User: How can a small helical binder grip a surface where greasy leucines and aromatic rings lie among charged arginines and glutamates? The target is the flagellar protein FliJ from Thermaceae, and the binder has 63 residues.

Target sequence: MWFFAARKPLEEAEVERRLILLKTQVEARLHRLEARLLSRRQALEQALGEFRKNLAHLEVLHQEERYPQGVLTPAIERERLRIAQLEAELKALTERFAARRARLYSEARRKGARLGAKESRLNELWCLEVKDEPVAHS

Starting binder: MRARRRARRLLRFVFNLFRLNMRFLRRRRGDDDDSDEDARRIVRTVVELIIAILELAIREESR

The predicted pose of the binder on its target:
């Protein structure tokens, strides 16, 4: 009885209801991903600060010219290498997070399309374009 | 007196330098074969720094 009267509006309403559930699921997954990114980023930044402090101290000792320069120069080079490695790790972490988010959004958009959602609605919920792409919350 | 205090501060710095570098080397263990060579280079550098710091402190105190 009600099946015939509500058929068309129910289909549209059912699509939207399922999109909201999907949105909630995607937001929960993204939140967990962002929390891991923040934790790992903070650890890398703390380590960078420690190595940069060590480098600054070694450079002061090097400028004083009271210690064997043949010992200080390799130490300085080692600290610079570690800093470069950590900076590369931080960049790679940022890139991996962006890639994982893009995959999550692509999957969500495909699921939404199978539900019958319009492209404009999918773009509203999960934009794949890079306009203002925050890496992680500071 | 002043030399001894400075030497103590520098040795503490070298210890922290060593500890930090070894900690990060351990985290990368098994990623490549360069870690053993890096460990030997870190140890050599630290030992040479310690010797240099102690020799300078001894010279300054004997004045």
């Amino acid at each position: 009885m009600w099946f015939f009267a509500a058929r068309k509006p129910l289909e549209e309403a059912e699509v939207e209801r399922r999109l909201i559930l999907l949105k909630t699921q995607v937001e929960a997954r993204l939140h967990r991903l962002e929390a891991r990114l923040l934790s790992r980023r903070q650890a890398l930044e703390q380590a960078l600060g420690e190595f940069r402090k060590n480098l600054a101290h070694l450079e002061v000792l090097h400028q004083e010219e009271r210690y064997p320069q043949g010992v200080l120069t390799p130490a300085i080079e080692r600290e610079r290498l570690r800093i470069a490695q950590l900076e590369a790790e931080l960049k790679a972490l940022t890139e991996r997070f962006a890639a994982r988010r893009a995959r999550l959004y692509s999957e969500a958009r495909r699921k939404g399309a199978r539900l019958g959602a319009k492209e404009s609605r999918l773009n509203e919920l999960w934009c794949l374009e890079v306009k203002d792409e925050p890496v992680a919350h500071s | 007196m002043r030399a001894r205090r400075r030497a103590r501060r520098l040795l503490r710095f070298v210890f922290n330098l060593f500890r930090l570098n070894m900690r990060f080397l351990r985290r990368r263990r098994g990623d490549d074969d360069d870690s053993d060579e890096d460990a030997r280079r870190i140890v050599r550098t630290v030992v040479e720094l310690i010797i240099a710091i102690l020799e300078l402190a001894i010279r300054e105190e004997s004045r």

Reply: It has to cover nonpolar patches while giving nearby charges suitable partners. Here the binder uses two helices against a mostly helical site that includes a loop around the target's Arg66, Tyr67 and Pro68. Every structure and binding verdict that follows is computed, and none is measured.

User: Take L20M/F24A. In the binder's first helix, Leu20 rests against the target's Glu50 and Phe51, and Phe24 against its Phe51 and Leu86. What happens?

Reply: This mutant is predicted to bind more weakly than the start, which remains the running best. Met20 adds contact with the target's Ala47, but Ala24 keeps only Phe51. Removing the ring probably uncovers a nonpolar patch, although either edit could contribute.

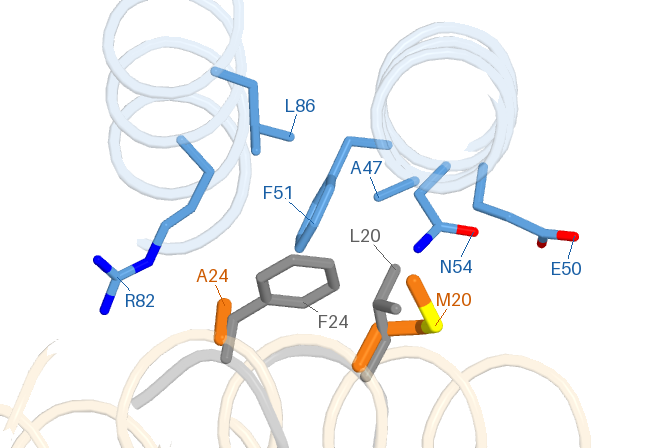
L20M/F24A beside the target's Ala47, Glu50, Phe51 and Leu86, with old side chains gray, new ones orange and target residues blue. Here and below, any dashes link polar atoms that lie close in one sampled model; the description keeps to bonds found in a majority of the models.

User: What about L10F/N21D? Binder Leu10 touches the target's Leu61 and Tyr67, while Asn21 hydrogen-bonds to the target's Glu79.

Reply: Predicted binding is greatly reduced, and no reliable pose emerges. Aspartate would replace a hydrogen-bond donor with a negative charge facing that glutamate. Repulsion is plausible, but the bulkier Phe10 may also matter.

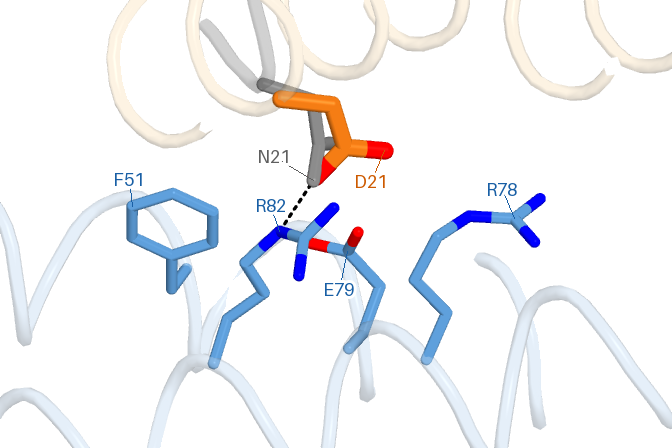
N21D with the target's Phe51, Arg78, Glu79 and Arg82.

User: In the second helix, binder Arg41 sits near the target's Arg78, and Thr45 lies against the target's Ala75. How does R41E/T45E fare?

Reply: The modelled interaction gets stronger, making this the running best. Both glutamates form salt bridges with the target's Arg78, and Glu45 also packs against that arginine and Pro74. Elsewhere, binder Asn21 gains a hydrogen bond to the target's Arg82, and Arg28 pairs with the target's Glu89. Turning repulsion into attraction likely helps, though the edits' shares are unknown.

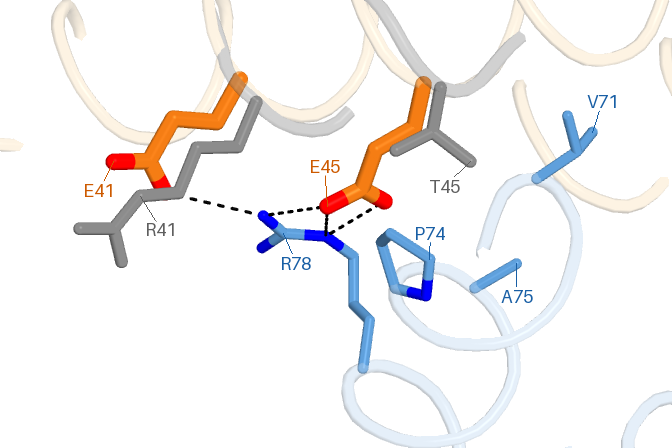
R41E/T45E with the target's Val71, Pro74, Ala75 and Arg78.

User: With both glutamates carried forward, what does N21H/E45D do? Asn21 bonds to the target's Glu79 and Arg82, and Glu45 meets its Pro74 and Arg78.

Reply: The mutant is predicted to bind much more weakly. His21 keeps the bond to Glu79 and touches the target's Phe51, but loses the bond to Arg82. Asp45 retains the salt bridge without the packing. A bulky ring and a shortened acid may each spoil the fit despite preserving some polar contacts.

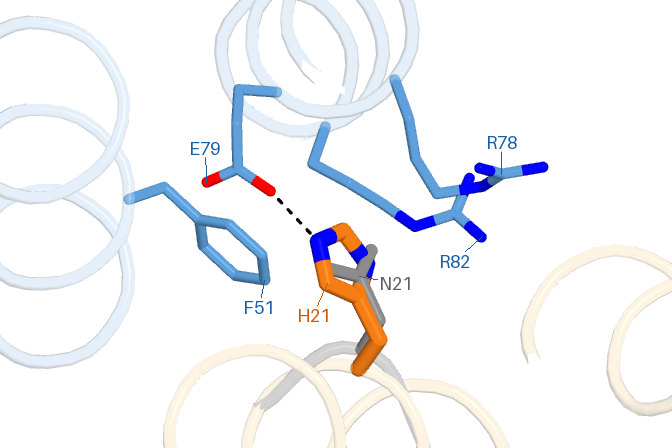
N21H among the target's Phe51, Arg78, Glu79 and Arg82.

User: And L10E/L20R? Binder Leu10 now touches the target's Leu61, and Leu20 its Glu50 and Phe51.

Reply: Predicted binding is essentially unchanged, so the running best stands. Glu10 still touches Leu61 and hydrogen-bonds to the target's His57, while Arg20 keeps the leucine's partners. The carbon stems of these charged residues can apparently stand in for leucine. Salt bridges from binder Arg23 and Glu60 disappear, perhaps offsetting any gain.

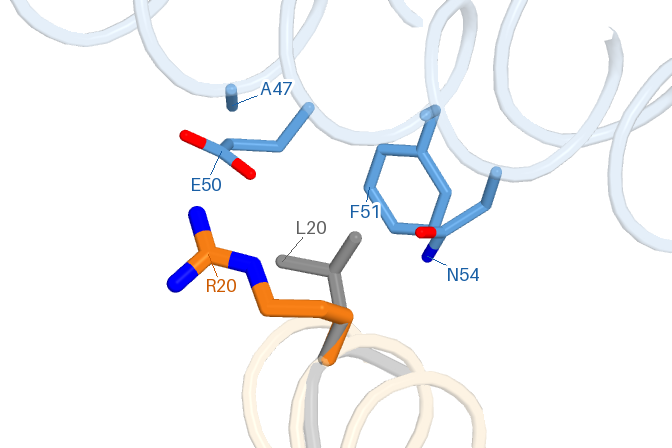
L20R near the target's Ala47, Glu50, Phe51 and Asn54.

User: Binder Leu56 lies against the target's loop at Arg66 and Tyr67, and Arg59 just grazes Arg66. Does L56Q/R59A matter?

Reply: The modelled interaction stays about as strong. Gln56 touches both loop residues, and Ala59 makes no lasting contact. This suggests that position 56 accepts a polar side chain and that Arg59 contributes little.

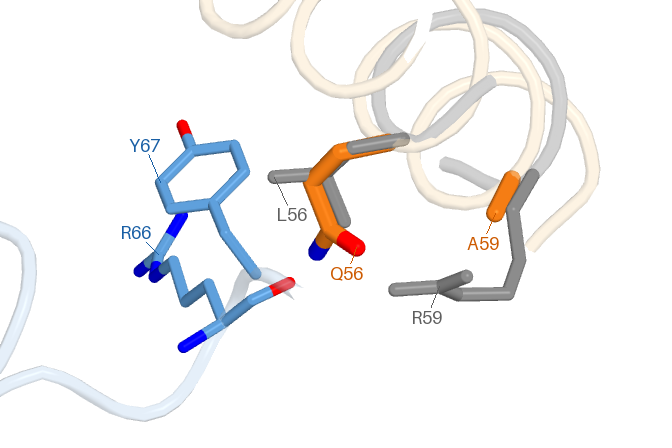
L56Q/R59A beside the target's Arg66 and Tyr67.

User: How about R23Y/E45Y? Binder Arg23 forms a salt bridge with the target's Glu50, as Glu45 does with the target's Arg78.

Reply: Predicted binding is reduced. Tyr23 finds no stable partner, while Tyr45 lies across the target's Pro74, Ala75 and Arg78. Both salt bridges go, along with binder Asn21's bond to the target's Arg82. The ring's packing may not repay those combined losses.

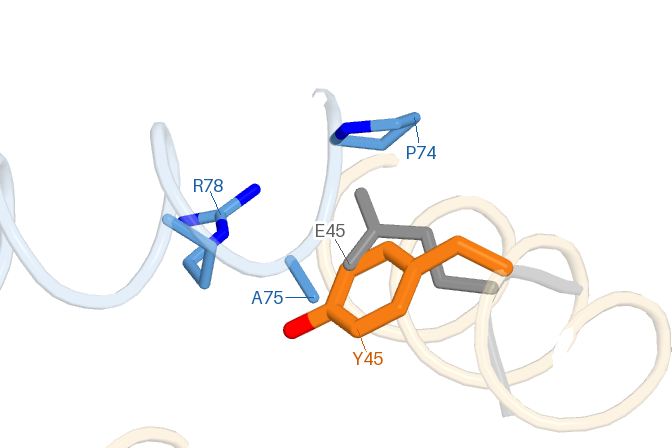
E45Y with the target's Pro74, Ala75 and Arg78.

User: Consider L20R/I42K. Leu20 contacts the target's Glu50 and Phe51, and binder Ile42 leans on the target's Arg78.

Reply: The modelled interaction gets far weaker, with no trustworthy placement of the binder. Since Arg20 is tolerated alongside Glu10, suspicion falls on Lys42, which would bring positive charge next to Arg78. That remains an inference, because the lysine is not tested alone.

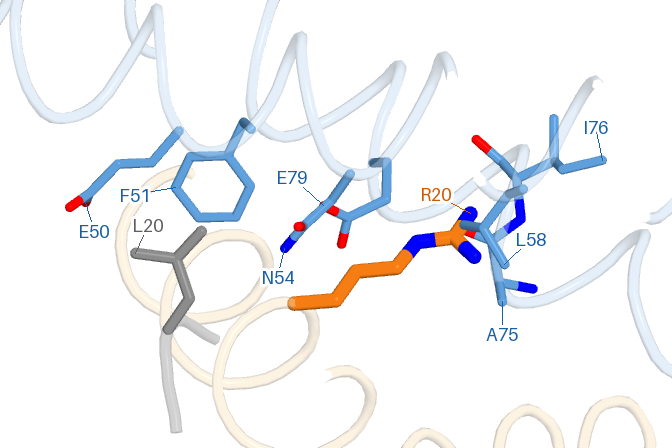
L20R, overlaid on the running best's pose, near the target's Glu50, Phe51, Asn54 and Glu79.

User: What does L20F/F24W give? Leu20 has those same partners, and Phe24 touches the target's Phe51, Arg82, Gln85 and Leu86.

Reply: It is predicted to bind more weakly. Both new rings reach the target's Ala47 and Phe51, but Trp24 loses Arg82 and Gln85. Binder Asn21's bond to Arg82 and Arg23's salt bridge also vanish. Larger rings one helical turn apart may displace neighboring polar contacts.

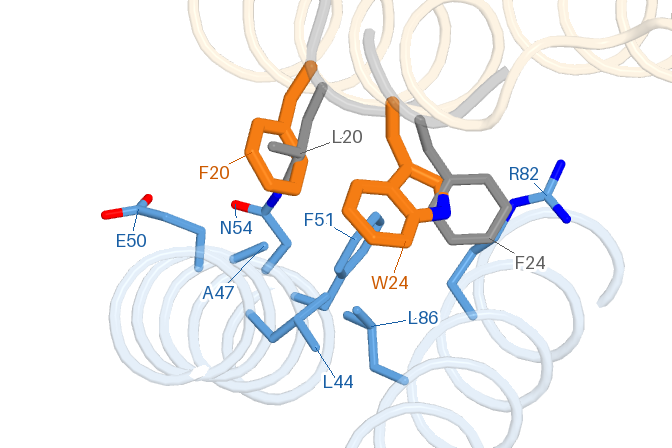
L20F/F24W with the target's Ala47, Glu50, Phe51, Arg82 and Leu86.

User: What of E45N/L49M? Glu45 packs on the target's Pro74 and pairs with Arg78, while binder Leu49 touches the target's Val71.

Reply: There is little change in predicted binding. Asn45 hydrogen-bonds to Arg78 and to the backbone of Val71, and Met49 extends to the target's Ala75. Binder Glu41 loses its salt bridge too. The new bonds and packing seem to compensate, so a charge at 45 is not indispensable.

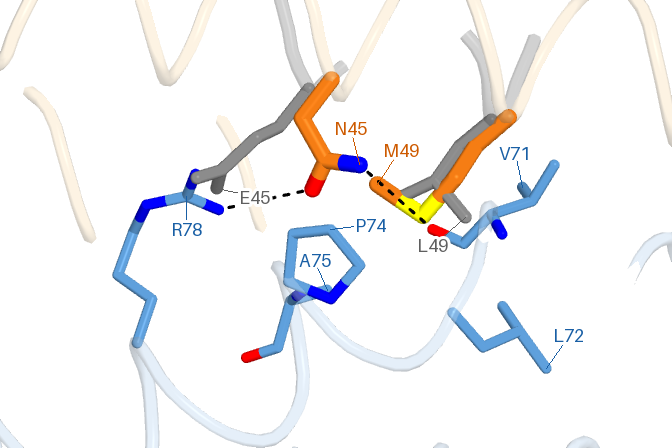
E45N/L49M with the target's Val71, Pro74, Ala75 and Arg78.

User: Binder Leu17 sits against the target's Asn54 and Glu79, and Phe24 against its Phe51, Arg82, Gln85 and Leu86. What follows from L17Y/F24Y?

Reply: Predicted binding is sharply reduced. Tyr17 leaves Asn54, touches the target's Ala75, Arg78 and Glu79, and hydrogen-bonds to Arg78. Tyr24 keeps its packing and bonds to the target's Gln85 and Glu89. These contacts do not explain the loss, though crowding or the cost of burying hydroxyl groups might.

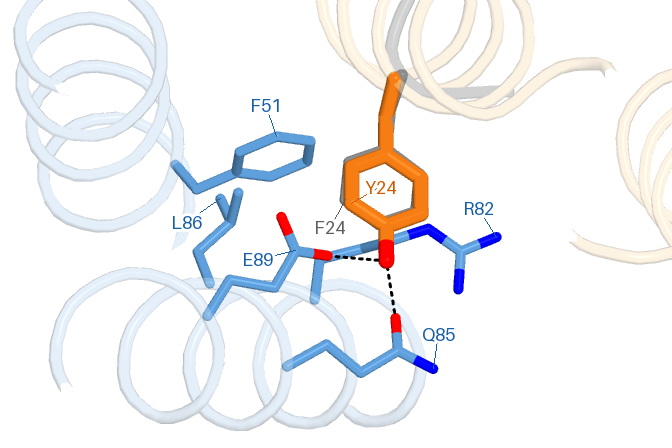
F24Y among the target's Phe51, Arg82, Gln85, Leu86 and Glu89.

User: And E45Y/L56D? Glu45 engages the target's Pro74 and Arg78, and Leu56 its Arg66 and Tyr67.

Reply: The modelled interaction is about level with the running best. Tyr45 again covers the target's Pro74, Ala75 and Arg78, while Asp56 keeps the loop contacts and adds a salt bridge to Arg66. Either that bridge offsets a cost of tyrosine, or the drop with R23Y/E45Y comes mainly from position 23.

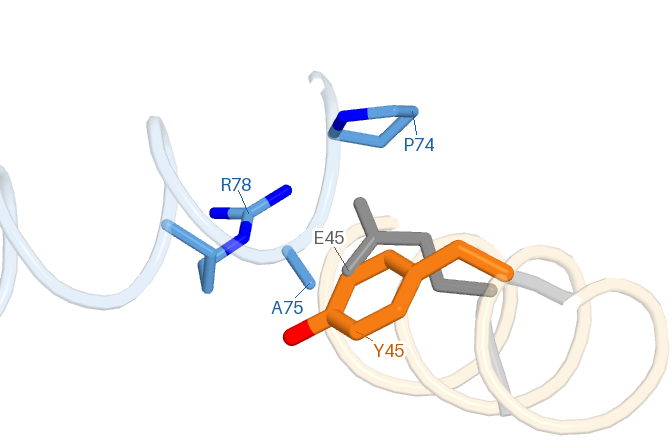
E45Y against the target's Pro74, Ala75 and Arg78.

User: Binder Phe13 lies across the target's Asn54, His57 and Leu58, and Asn21 links its Glu79 and Arg82. What is expected for F13N/N21K?

Reply: It is predicted to bind far more weakly, and its pose is uncertain. Asn13 would give up a broad ring surface. Lys21 could attract Glu79, but would sit near the target's Arg78 and Arg82 and could not accept a hydrogen bond. Either edit could be responsible.

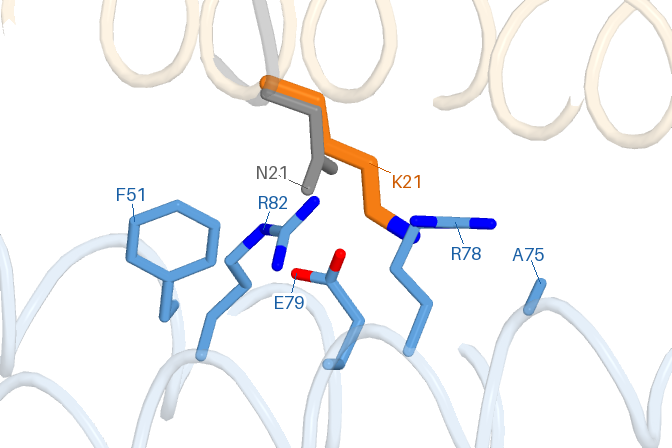
N21K, superimposed on the running best's pose, with the target's Phe51, Arg78, Glu79 and Arg82.

User: How does F24M/E45D compare? Phe24 covers the target's patch around Phe51 and Leu86, and Glu45 meets its Pro74 and Arg78.

Reply: Again the modelled interaction gets much weaker, leaving no dependable pose. Flexible methionine may fill the patch less well than a flat ring. Both mutants containing Asp45 fare badly, so its short reach or poorer helix-forming tendency is also suspect, although each carries another edit.

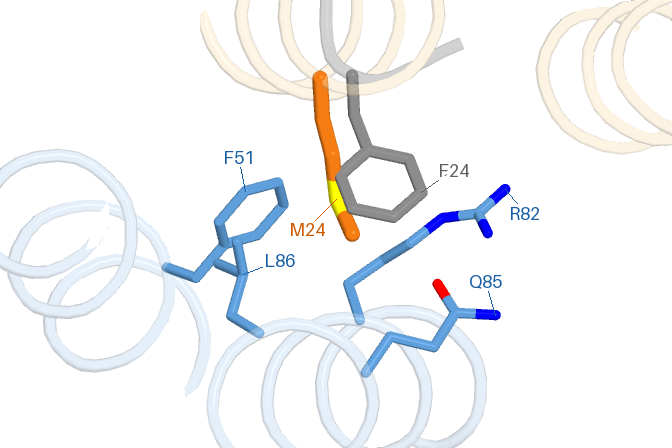
F24M with the target's Phe51, Arg82, Gln85 and Leu86.

User: Binder Glu48 only brushes the target's Val71, and Ala52 lightly touches its Tyr67, Pro68 and Val71. What about E48I/A52I?

Reply: Predicted binding is heavily reduced. Ile52 packs against those loop and helix residues, while Ile48 makes no consistent contact. Binder Glu45 stops packing on the target's Arg78, and Leu56 on its Arg66. Added bulk at 52 may wedge the helix away from its other partners.

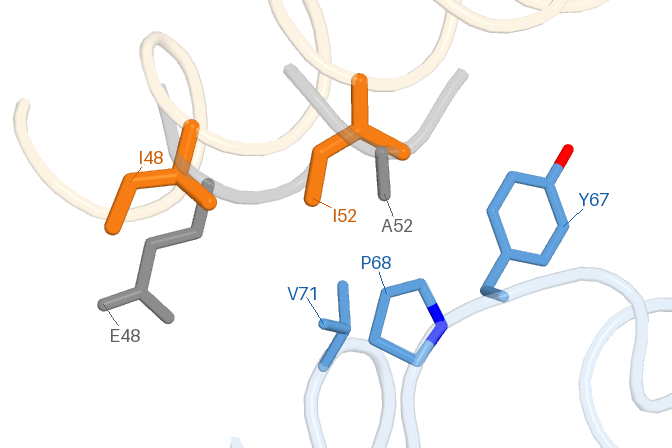
E48I/A52I near the target's Tyr67, Pro68 and Val71.

User: Does R28K/E48Q shift anything? Arg28 pairs with the target's Glu89, and Glu48 skims its Val71.

Reply: Predicted binding holds roughly steady. Lys28 loses the salt bridge and only grazes the target's Gln85, while Gln48 remains in light contact with Val71. That bridge probably adds little, as is common for charge pairs exposed to water.

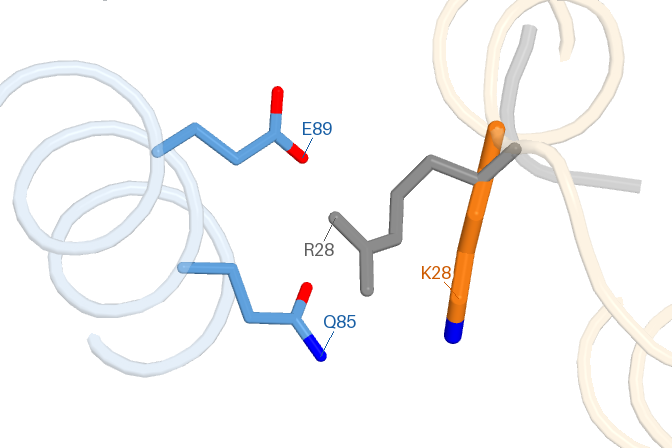
R28K beside the target's Gln85 and Glu89.

User: And I42V/L56V? Ile42 rests on the target's Arg78, and Leu56 on its Arg66 and Tyr67.

Reply: This mutant is predicted to bind more tightly and becomes the running best. Val42 only brushes the target's Arg78 and Arg82, and Val56 keeps Tyr67 alone. Meanwhile, binder Leu17 trades the target's Asn54 for Leu58, and Glu48 settles against Val71. Smaller side chains may let the helices seat better, but the contacts do not establish this or single out either valine.

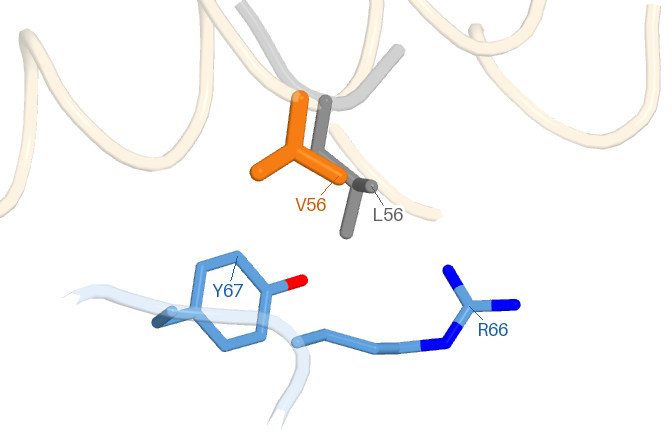
L56V beside the target's Arg66 and Tyr67.

User: Which design comes out best overall?

Reply: The one carrying R41E/I42V/T45E/L56V. It has a confidently modelled interface and is predicted to bind much more tightly than the start.

Final binder: MRARRRARRLLRFVFNLFRLNMRFLRRRRGDDDDSDEDAREVVREVVELIIAILEVAIREESR

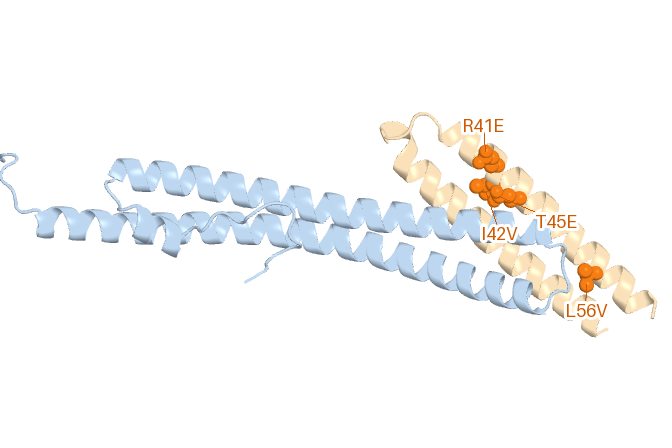
The whole final complex, with the target pale blue, the binder pale orange and side chains that differ from the start as orange spheres.

User: So what does this target want from a binder?

Reply: On the first helix, the predictions favor Phe13 over the target's His57 and Leu58, Leu17 beside its Leu58 and Glu79, and Phe24 by its Leu86. They also favor Asn21, whose amide can donate a hydrogen bond to the target's Glu79 and accept one from Arg82. Every mutant altering these positions does worse, though always with paired edits.

On the second helix, they favor acids facing the target's arginines: Asp38, Glu41 and Glu45 around Arg78, and the untested Glu60 near Arg66. Asparagine or tyrosine can serve at 45 in some combinations. Compact nonpolar residues suit the rest, with valines at 42 and 56 and alanine at 52, while positions 10, 20, 28 and 56 tolerate some variety.

The predictions argue against positive charge near the target's Arg78, aspartate at binder positions 21 or 45, and extra bulk at 17, 24 or 52, even where it adds contacts.